Changing a minibinder against a DUF2789 domain-containing protein

The target was a bacterial DUF2789 domain-containing protein, possibly just one domain of it.

Target sequence: MEQSIHAFHNLFEQLGLPNDDASIKRFIETHSPLPEGMYLADAPFWSPAQAAFLRDEILEDADWAEVVDRLSLALRQGGTAA

The starting binder was an 87-residue minibinder: SNPSLSEEESRELVRRNIKYTRRFKEILMRLSPTLSPEEILREFDNFVAVNEMILRQQGVSEKLVQAFKERAERMRRELEEFLRANQ

Predicted starting complex, target first:
Amino acid sequence: MEQSIHAFHNLFEQLGLPNDDASIKRFIETHSPLPEGMYLADAPFWSPAQAAFLRDEILEDADWAEVVDRLSLALRQGGTAA
Amino acid sequence: SNPSLSEEESRELVRRNIKYTRRFKEILMRLSPTLSPEEILREFDNFVAVNEMILRQQGVSEKLVQAFKERAERMRRELEEFLRANQ
């Protein structure tokens, strides 16, 4: 089930990225796979501000942390769950 | 018009986008020791441009999109003043 797509919409909006379903899937396909052992916030495709948001919100908001973890998983799996 | 958004739903979307834009500005301000003023303003402008597009995709009226843009312009001036004062 793609309940996480709705939550991804909010995360992508906060990151300043296009947040329609097609754009999110394209983002995941383009940037997969996330290298083993790399934290999502350390990925090279984020702007410095995006990386900073990801680091801060994991500590500040459990709902954001859950969504960020799901994005990490999607990026490691190469979008196959899409 | 196209979508079934009420006017109040549209205002809520704009309020959320303004909140997110302000948070993004605050993050950029914290990064000012490590990024040039030009990089910071470019990142802010890119953020605003994408959020403007998101509002239109969600069906927000052009009047409310313009209201968002005016608020973002004010935030941009605040960011410029911050960067100037911290040189």
């Amino acid at each position: 089930m793609e309940q996480s797509i709705h939550a991804f919409h909010n995360l992508f909006e906060q990151l300043g990225l296009p947040n329609d379903d097609a754009s999110i899937k394209r983002f995941i396909e383009t940037h997969s796979p996330l290298p083993e052992g790399m934290y999502l916030a350390d990925a090279p495709f984020w702007s410095p501000a995006q990386a900073a948001f990801l680091r801060d919100e994991i500590l500040e908001d459990a709902d954001w942390a859950e969504v960020v973890d799901r994005l990490s998983l999607a990026l490691r799996q190469g979008g196959t769950a899409a | 018009s196209n979508p079934s958004l009420s006017e109040e739903e549209s205002r809520e979307l704009v309020r959320r986008n303004i909140k997110y834009t302000r948070r993004f500005k605050e993050i950029l301000m914290r990064l000012s020791p490590t990024l040039s003023p030009e990089e910071i303003l470019r990142e802010f402008d890119n953020f605003v441009a994408v959020n403007e597009m998101i509002l239109r995709q969600q069906g927000v009226s052009e009047k409310l999109v313009q209201a968002f843009k005016e608020r973002a312009e004010r935030m941009r001036r605040e960011l410029e003043e911050f960067l100037r004062a911290n040189q």

The site had two main stretches. Along one, the target's helical E13, Q14 and L15 led into a loop running from G16 to N19. Along the other, its S47 led into a helix bearing the nonpolar P48, A49, A52 and F53 and the acidic D56 and E57. The binder faced them with two helices and the loop between.

None of these binders was made or tested, and all structures and binding effects were computed. Each variant was built on the running best, initially the starting design.

The binder bearing R16->Q, L28->V, F47->Q and I54->F was predicted to engage the target less tightly than the running best did. Binder R16 had formed a salt bridge with target E13, which neutral glutamine cannot do. Binder L28 had rested on target A49, F47 on target L15 and G16, and I54 on target E13 and N19. The variant could not be placed reliably on the target, so its contacts were unknown, and no single change could be blamed.

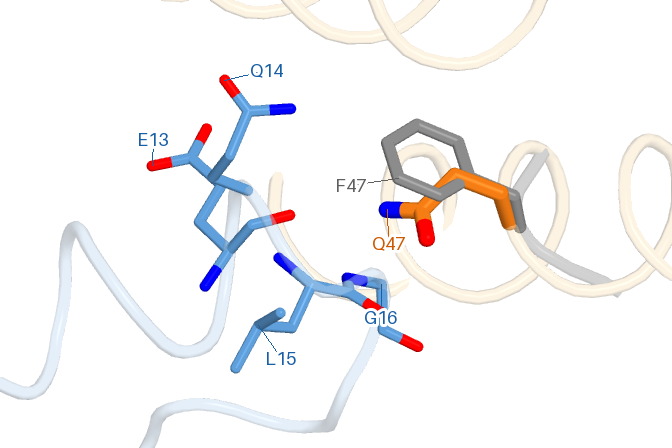
Binder F47->Q, overlaid on the earlier pose near target E13, Q14, L15 and G16, with the old side chain gray, the new one orange and target residues blue. Throughout, dashed lines are the polar contacts of just the one model drawn; the text follows the consensus of the predictions, so the two can differ.

Adding Y20->A, I27->V, E43->K and I54->V was expected to make binding weaker. The changes at 20, 27 and 54 all shortened side chains that had lain against the target, while the lysine reversed the charge of a residue hydrogen-bonded to target S47. Lost packing was a plausible cause, but no dependable binding arrangement emerged to check it against.

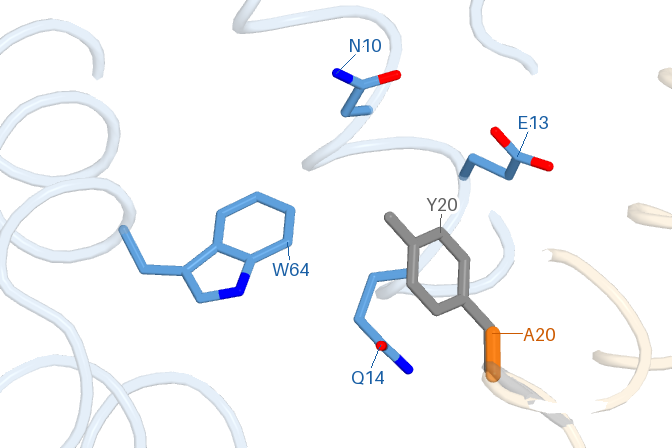
Binder Y20->A, overlaid on the earlier pose beside target N10, E13, Q14 and W64.

Following Y20->T, the target was predicted to be bound worse than by the running best. The tyrosine had lain across target E13 and Q14. Threonine keeps a hydroxyl but lacks the ring and its reach, which may have mattered here, although the variant's position remained uncertain.

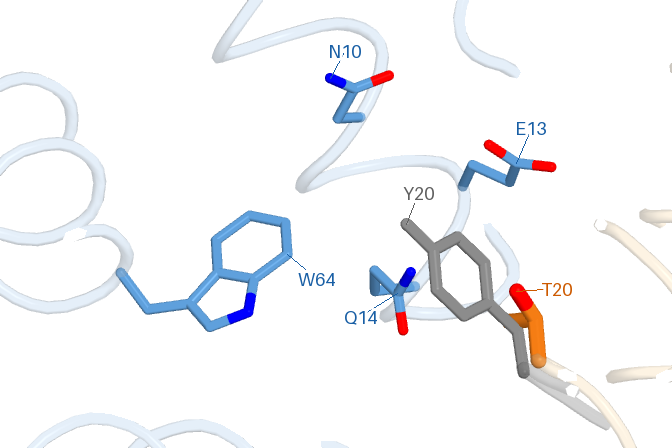
Binder Y20->T with target N10, E13, Q14 and W64.

The binder bearing N17->L engaged the target less tightly in the predictions than the running best did. The asparagine had made a hydrogen bond to target E13. No clear docking emerged, but a leucine side chain cannot donate that bond and would probably be a poor neighbour for a carboxylate.

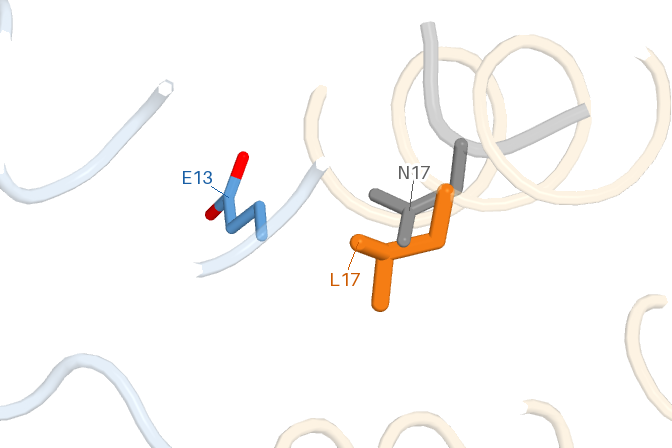
Binder N17->L beside target E13.

Adding Y20->A alone made the computed binding weaker. Alanine leaves only a methyl group where the ring had covered target E13 and Q14, and the binder had no well-defined placement. As with threonine, the starting interface seemed unable to spare that coverage.

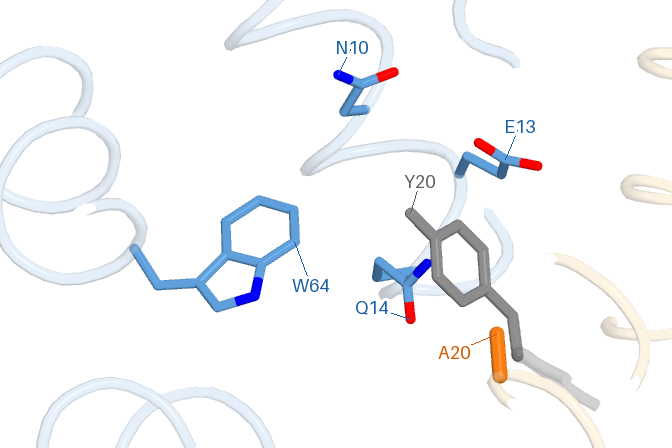
Binder Y20->A with target N10, E13, Q14 and W64.

Following L28->F, the target was expected to be bound worse than by the running best. The leucine had touched target A49. A rigid, larger ring may have fitted poorly there, though the modelled complex was too uncertain to show it.

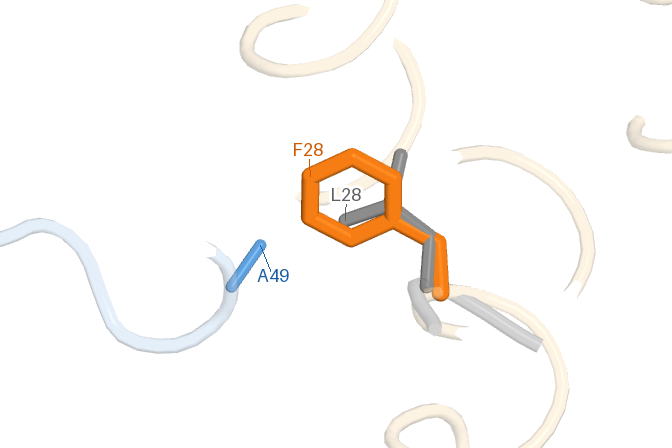
Binder L28->F, overlaid on the earlier pose beside target A49.

The variant bearing R23->E, I27->L, F47->Y and V50->I was predicted to hold the target less tightly than the running best did. Binder R23 had hydrogen-bonded to target Q14, leaned on target F53 and paired with target E57, which a glutamate would tend to repel. The other changes reshaped side chains facing the target's A49, F53 and L15 to P18. Without a trustworthy structure, repulsion remained only one candidate cause.

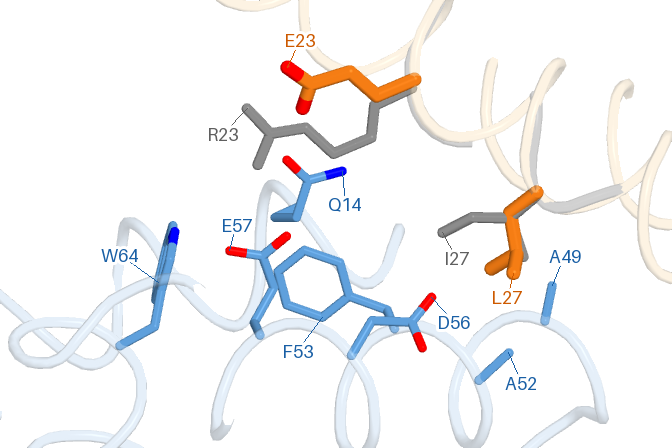
Binder R23->E and I27->L, overlaid on the earlier pose near target Q14, A49, F53 and E57.

Adding R16->W, Y20->Q, L31->V and Q57->M was expected to weaken binding. Together they removed the charge paired with target E13, took the ring off target E13 and Q14, and shortened the side chain on target P48 and A49. Binder Q57 had only grazed target N19. The new contacts could not be established, nor the effects separated.

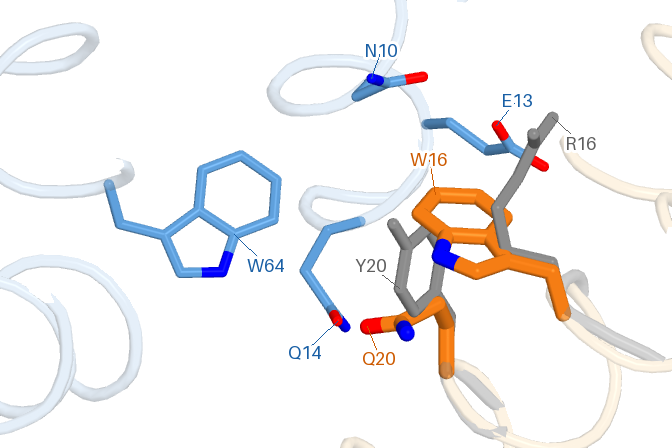
Binder Y20->Q and R16->W, overlaid on the earlier pose near target N10, E13, Q14 and W64.

Following R23->V, L35->I, F47->L and N51->T, predicted binding was worse than with the running best. Valine could not reproduce the arginine's salt bridge to target E57. Binder L35 had met target P48, and F47 target L15 and G16, while N51 had hardly reached the target. The variant found no convincing position, leaving the cause open.

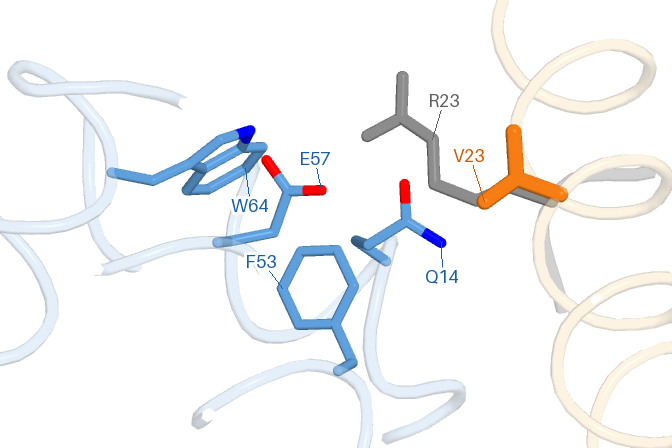
Binder R23->V, overlaid on the earlier pose near target Q14, F53, E57 and W64.

The binder bearing N17->L, I27->A, L31->F and F47->Y was computed to engage the target less tightly than the running best did. N17->L had already fared badly alone. Shrinking binder I27 and enlarging L31 might also have spoiled the fit over target P48, A49 and F53, but the docking was too doubtful to say.

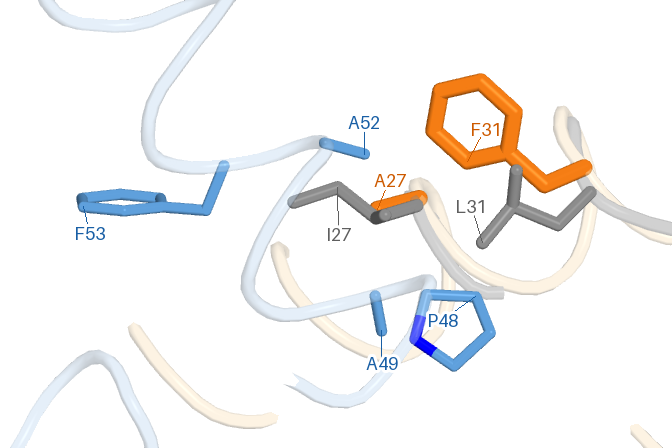
Binder I27->A and L31->F, overlaid on the earlier pose near target P48, A49, A52 and F53.

Adding F24->W made the predicted binding far tighter. Phenylalanine had reached only target A49, whereas tryptophan lay against target L15, A49 and Q50. Its broader ring system spanned both stretches of the site, which probably explained the gain. Elsewhere, binder R23 settled against target E57, and binder L28 lost touch with target A49. This variant became the running best.

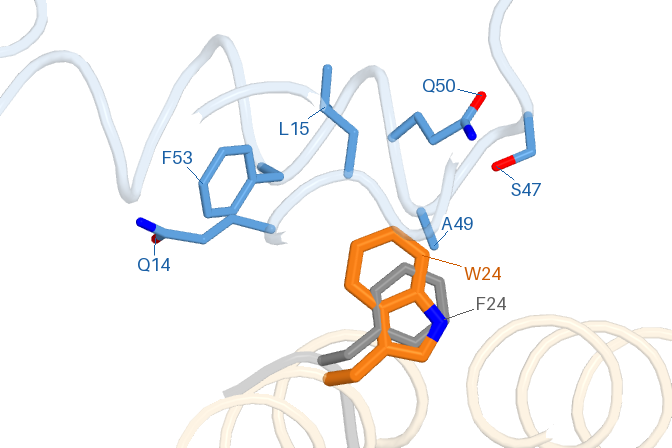
Binder F24->W among target Q14, L15, A49, Q50 and F53.

Following Y20->T, now alongside binder W24, the target was predicted to be bound worse than by the running best. Threonine kept the contact with target Q14 but gave up target E13, and binder M53 came away from target P18. A salt bridge gained between binder R30 and target D56 apparently did not make up for the lost packing.

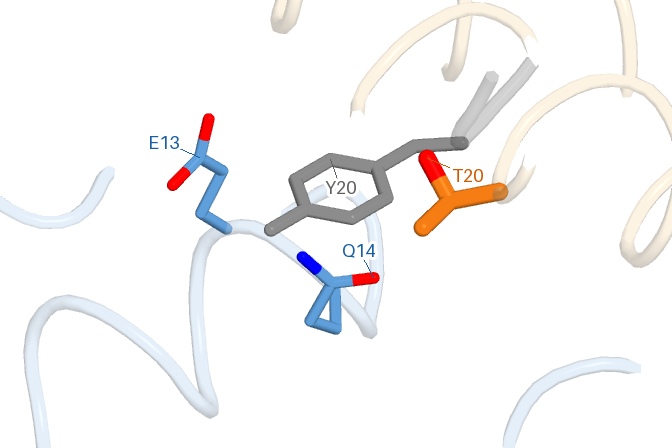
Binder Y20->T beside target E13 and Q14.

The binder bearing E43->N was predicted to engage the target far less tightly than the running best did, and could not be positioned with any certainty. The glutamate had hydrogen-bonded to target S47 in the starting design but only brushed it in the running best. So light a contact did not explain so large a loss.

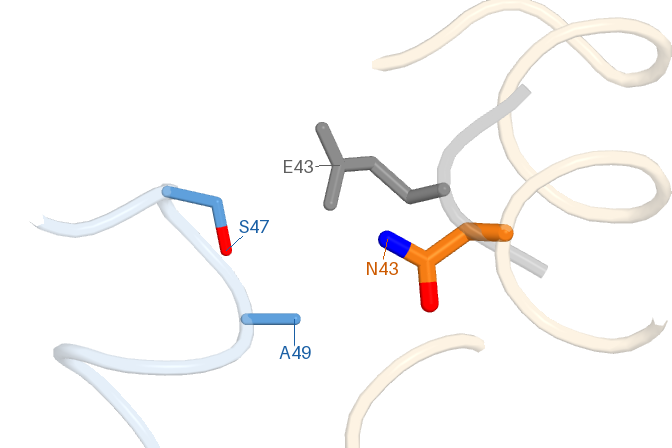
Binder E43->N near target S47 and A49.

Adding L31->K, L35->Y, F47->N and N51->S was expected to make binding far weaker. Binder L31 and L35 had covered target P48, with L31 also on target A49, and binder F47 had covered target L15 and G16. More polar side chains probably suited these nonpolar patches badly, although no reliable complex emerged and none of the changes was tried alone.

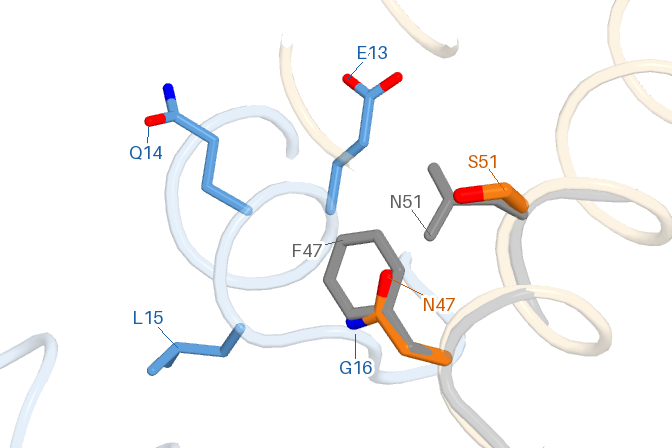
Binder F47->N and N51->S, overlaid on the earlier pose near target E13, Q14, L15 and G16.

Following R23->Y, the target was predicted to be bound far worse than by the running best. Tyrosine still lay against target F53 and E57 but lost the hydrogen bond to target Q14. Binder Y20 gained a backbone hydrogen bond with that glutamine, and binder R30 a salt bridge to target D56, without rescuing the variant. Removing a positive charge beside the acidic target E57 was a likely cause.

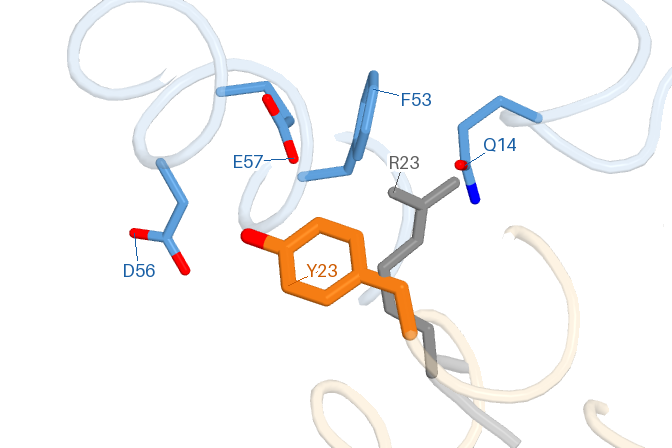
Binder R23->Y with target Q14, F53, D56 and E57.

The binder bearing N51->I engaged the target more tightly in the predictions than the running best did. Asparagine had skimmed target E13 and G16, and isoleucine skimmed only E13, so direct contact explained little. Binder N17 now also pressed against target E13, suggesting an indirect effect. The change joined F24->W in the running best.

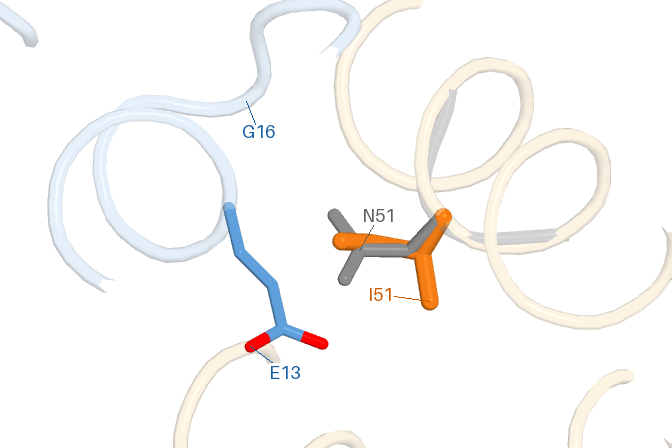
Binder N51->I near target E13 and G16.

Adding L13->M, Y20->T, R23->K and Q58->R made the predicted binding far tighter, and all four changes were kept. Binder M13, like the leucine, scarcely met target E13. Binder T20 left target E13, hydrogen-bonded to target Q14 and nestled against both it and target F53. Binder K23 gave up the arginine's bond to target Q14 but stayed on target F53 and formed a salt bridge with target E57. Binder R58 hydrogen-bonded to target H9, where glutamine had made no lasting contact.

Nearby, binder W24 gained a hydrogen bond to the backbone of target Q14 and contact with target F53, and binder I27 reached target A52. No single change could be credited. Y20->T had twice weakened predicted binding alone, so its effect may have depended on its neighbours, perhaps through taking over the bond to target Q14, or the other changes may have outweighed its cost.

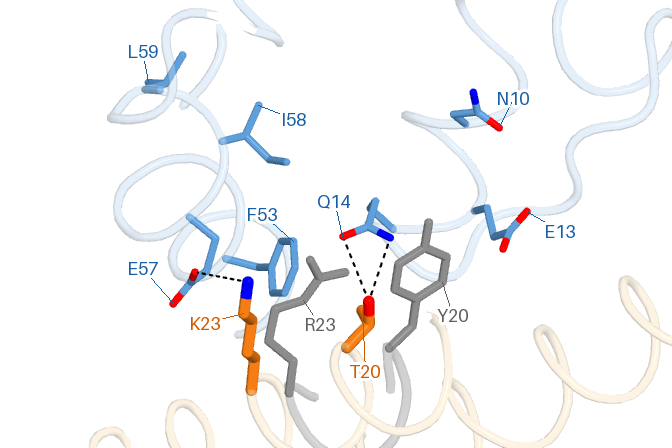
Binder R23->K and Y20->T with target E13, Q14, F53 and E57.

That variant was the best overall, predicted to bind far better than the start. It carried L13->M, Y20->T, R23->K, F24->W, N51->I and Q58->R.

Final sequence: SNPSLSEEESREMVRRNIKTTRKWKEILMRLSPTLSPEEILREFDNFVAVIEMILRQRGVSEKLVQAFKERAERMRRELEEFLRANQ

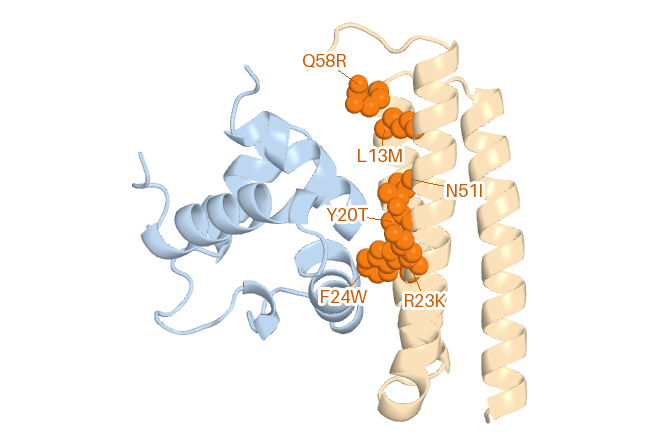
The final complex, with the target pale blue, the binder pale orange and side chains differing from the start as orange spheres.

The predictions favored a binder with tryptophan at 24, bridging the target's Q14 and L15 and its A49, Q50 and F53. Around it, the best design kept nonpolar side chains at binder 27, 31 and 35 against the target helix from P48 to F53, and at binder 47, 50, 53 and 54 along the target's G16 to N19 loop, though these were tested only in combinations or not at all. Isoleucine was preferred to asparagine at binder 51.

Among the polar positions, the favored binder offered N17 to target E13, a positive residue at 23 to target E57, R30 to target D56, E43 to target S47 and R58 to target H9. Binder position 20 did better with tyrosine when changed alone, and threonine succeeded only alongside M13, K23 and R58. The predictions argued against leucine at binder 17, alanine at 20, tyrosine at 23, phenylalanine at 28 and asparagine at 43, and, less directly, against putting polar side chains on the target's nonpolar patches.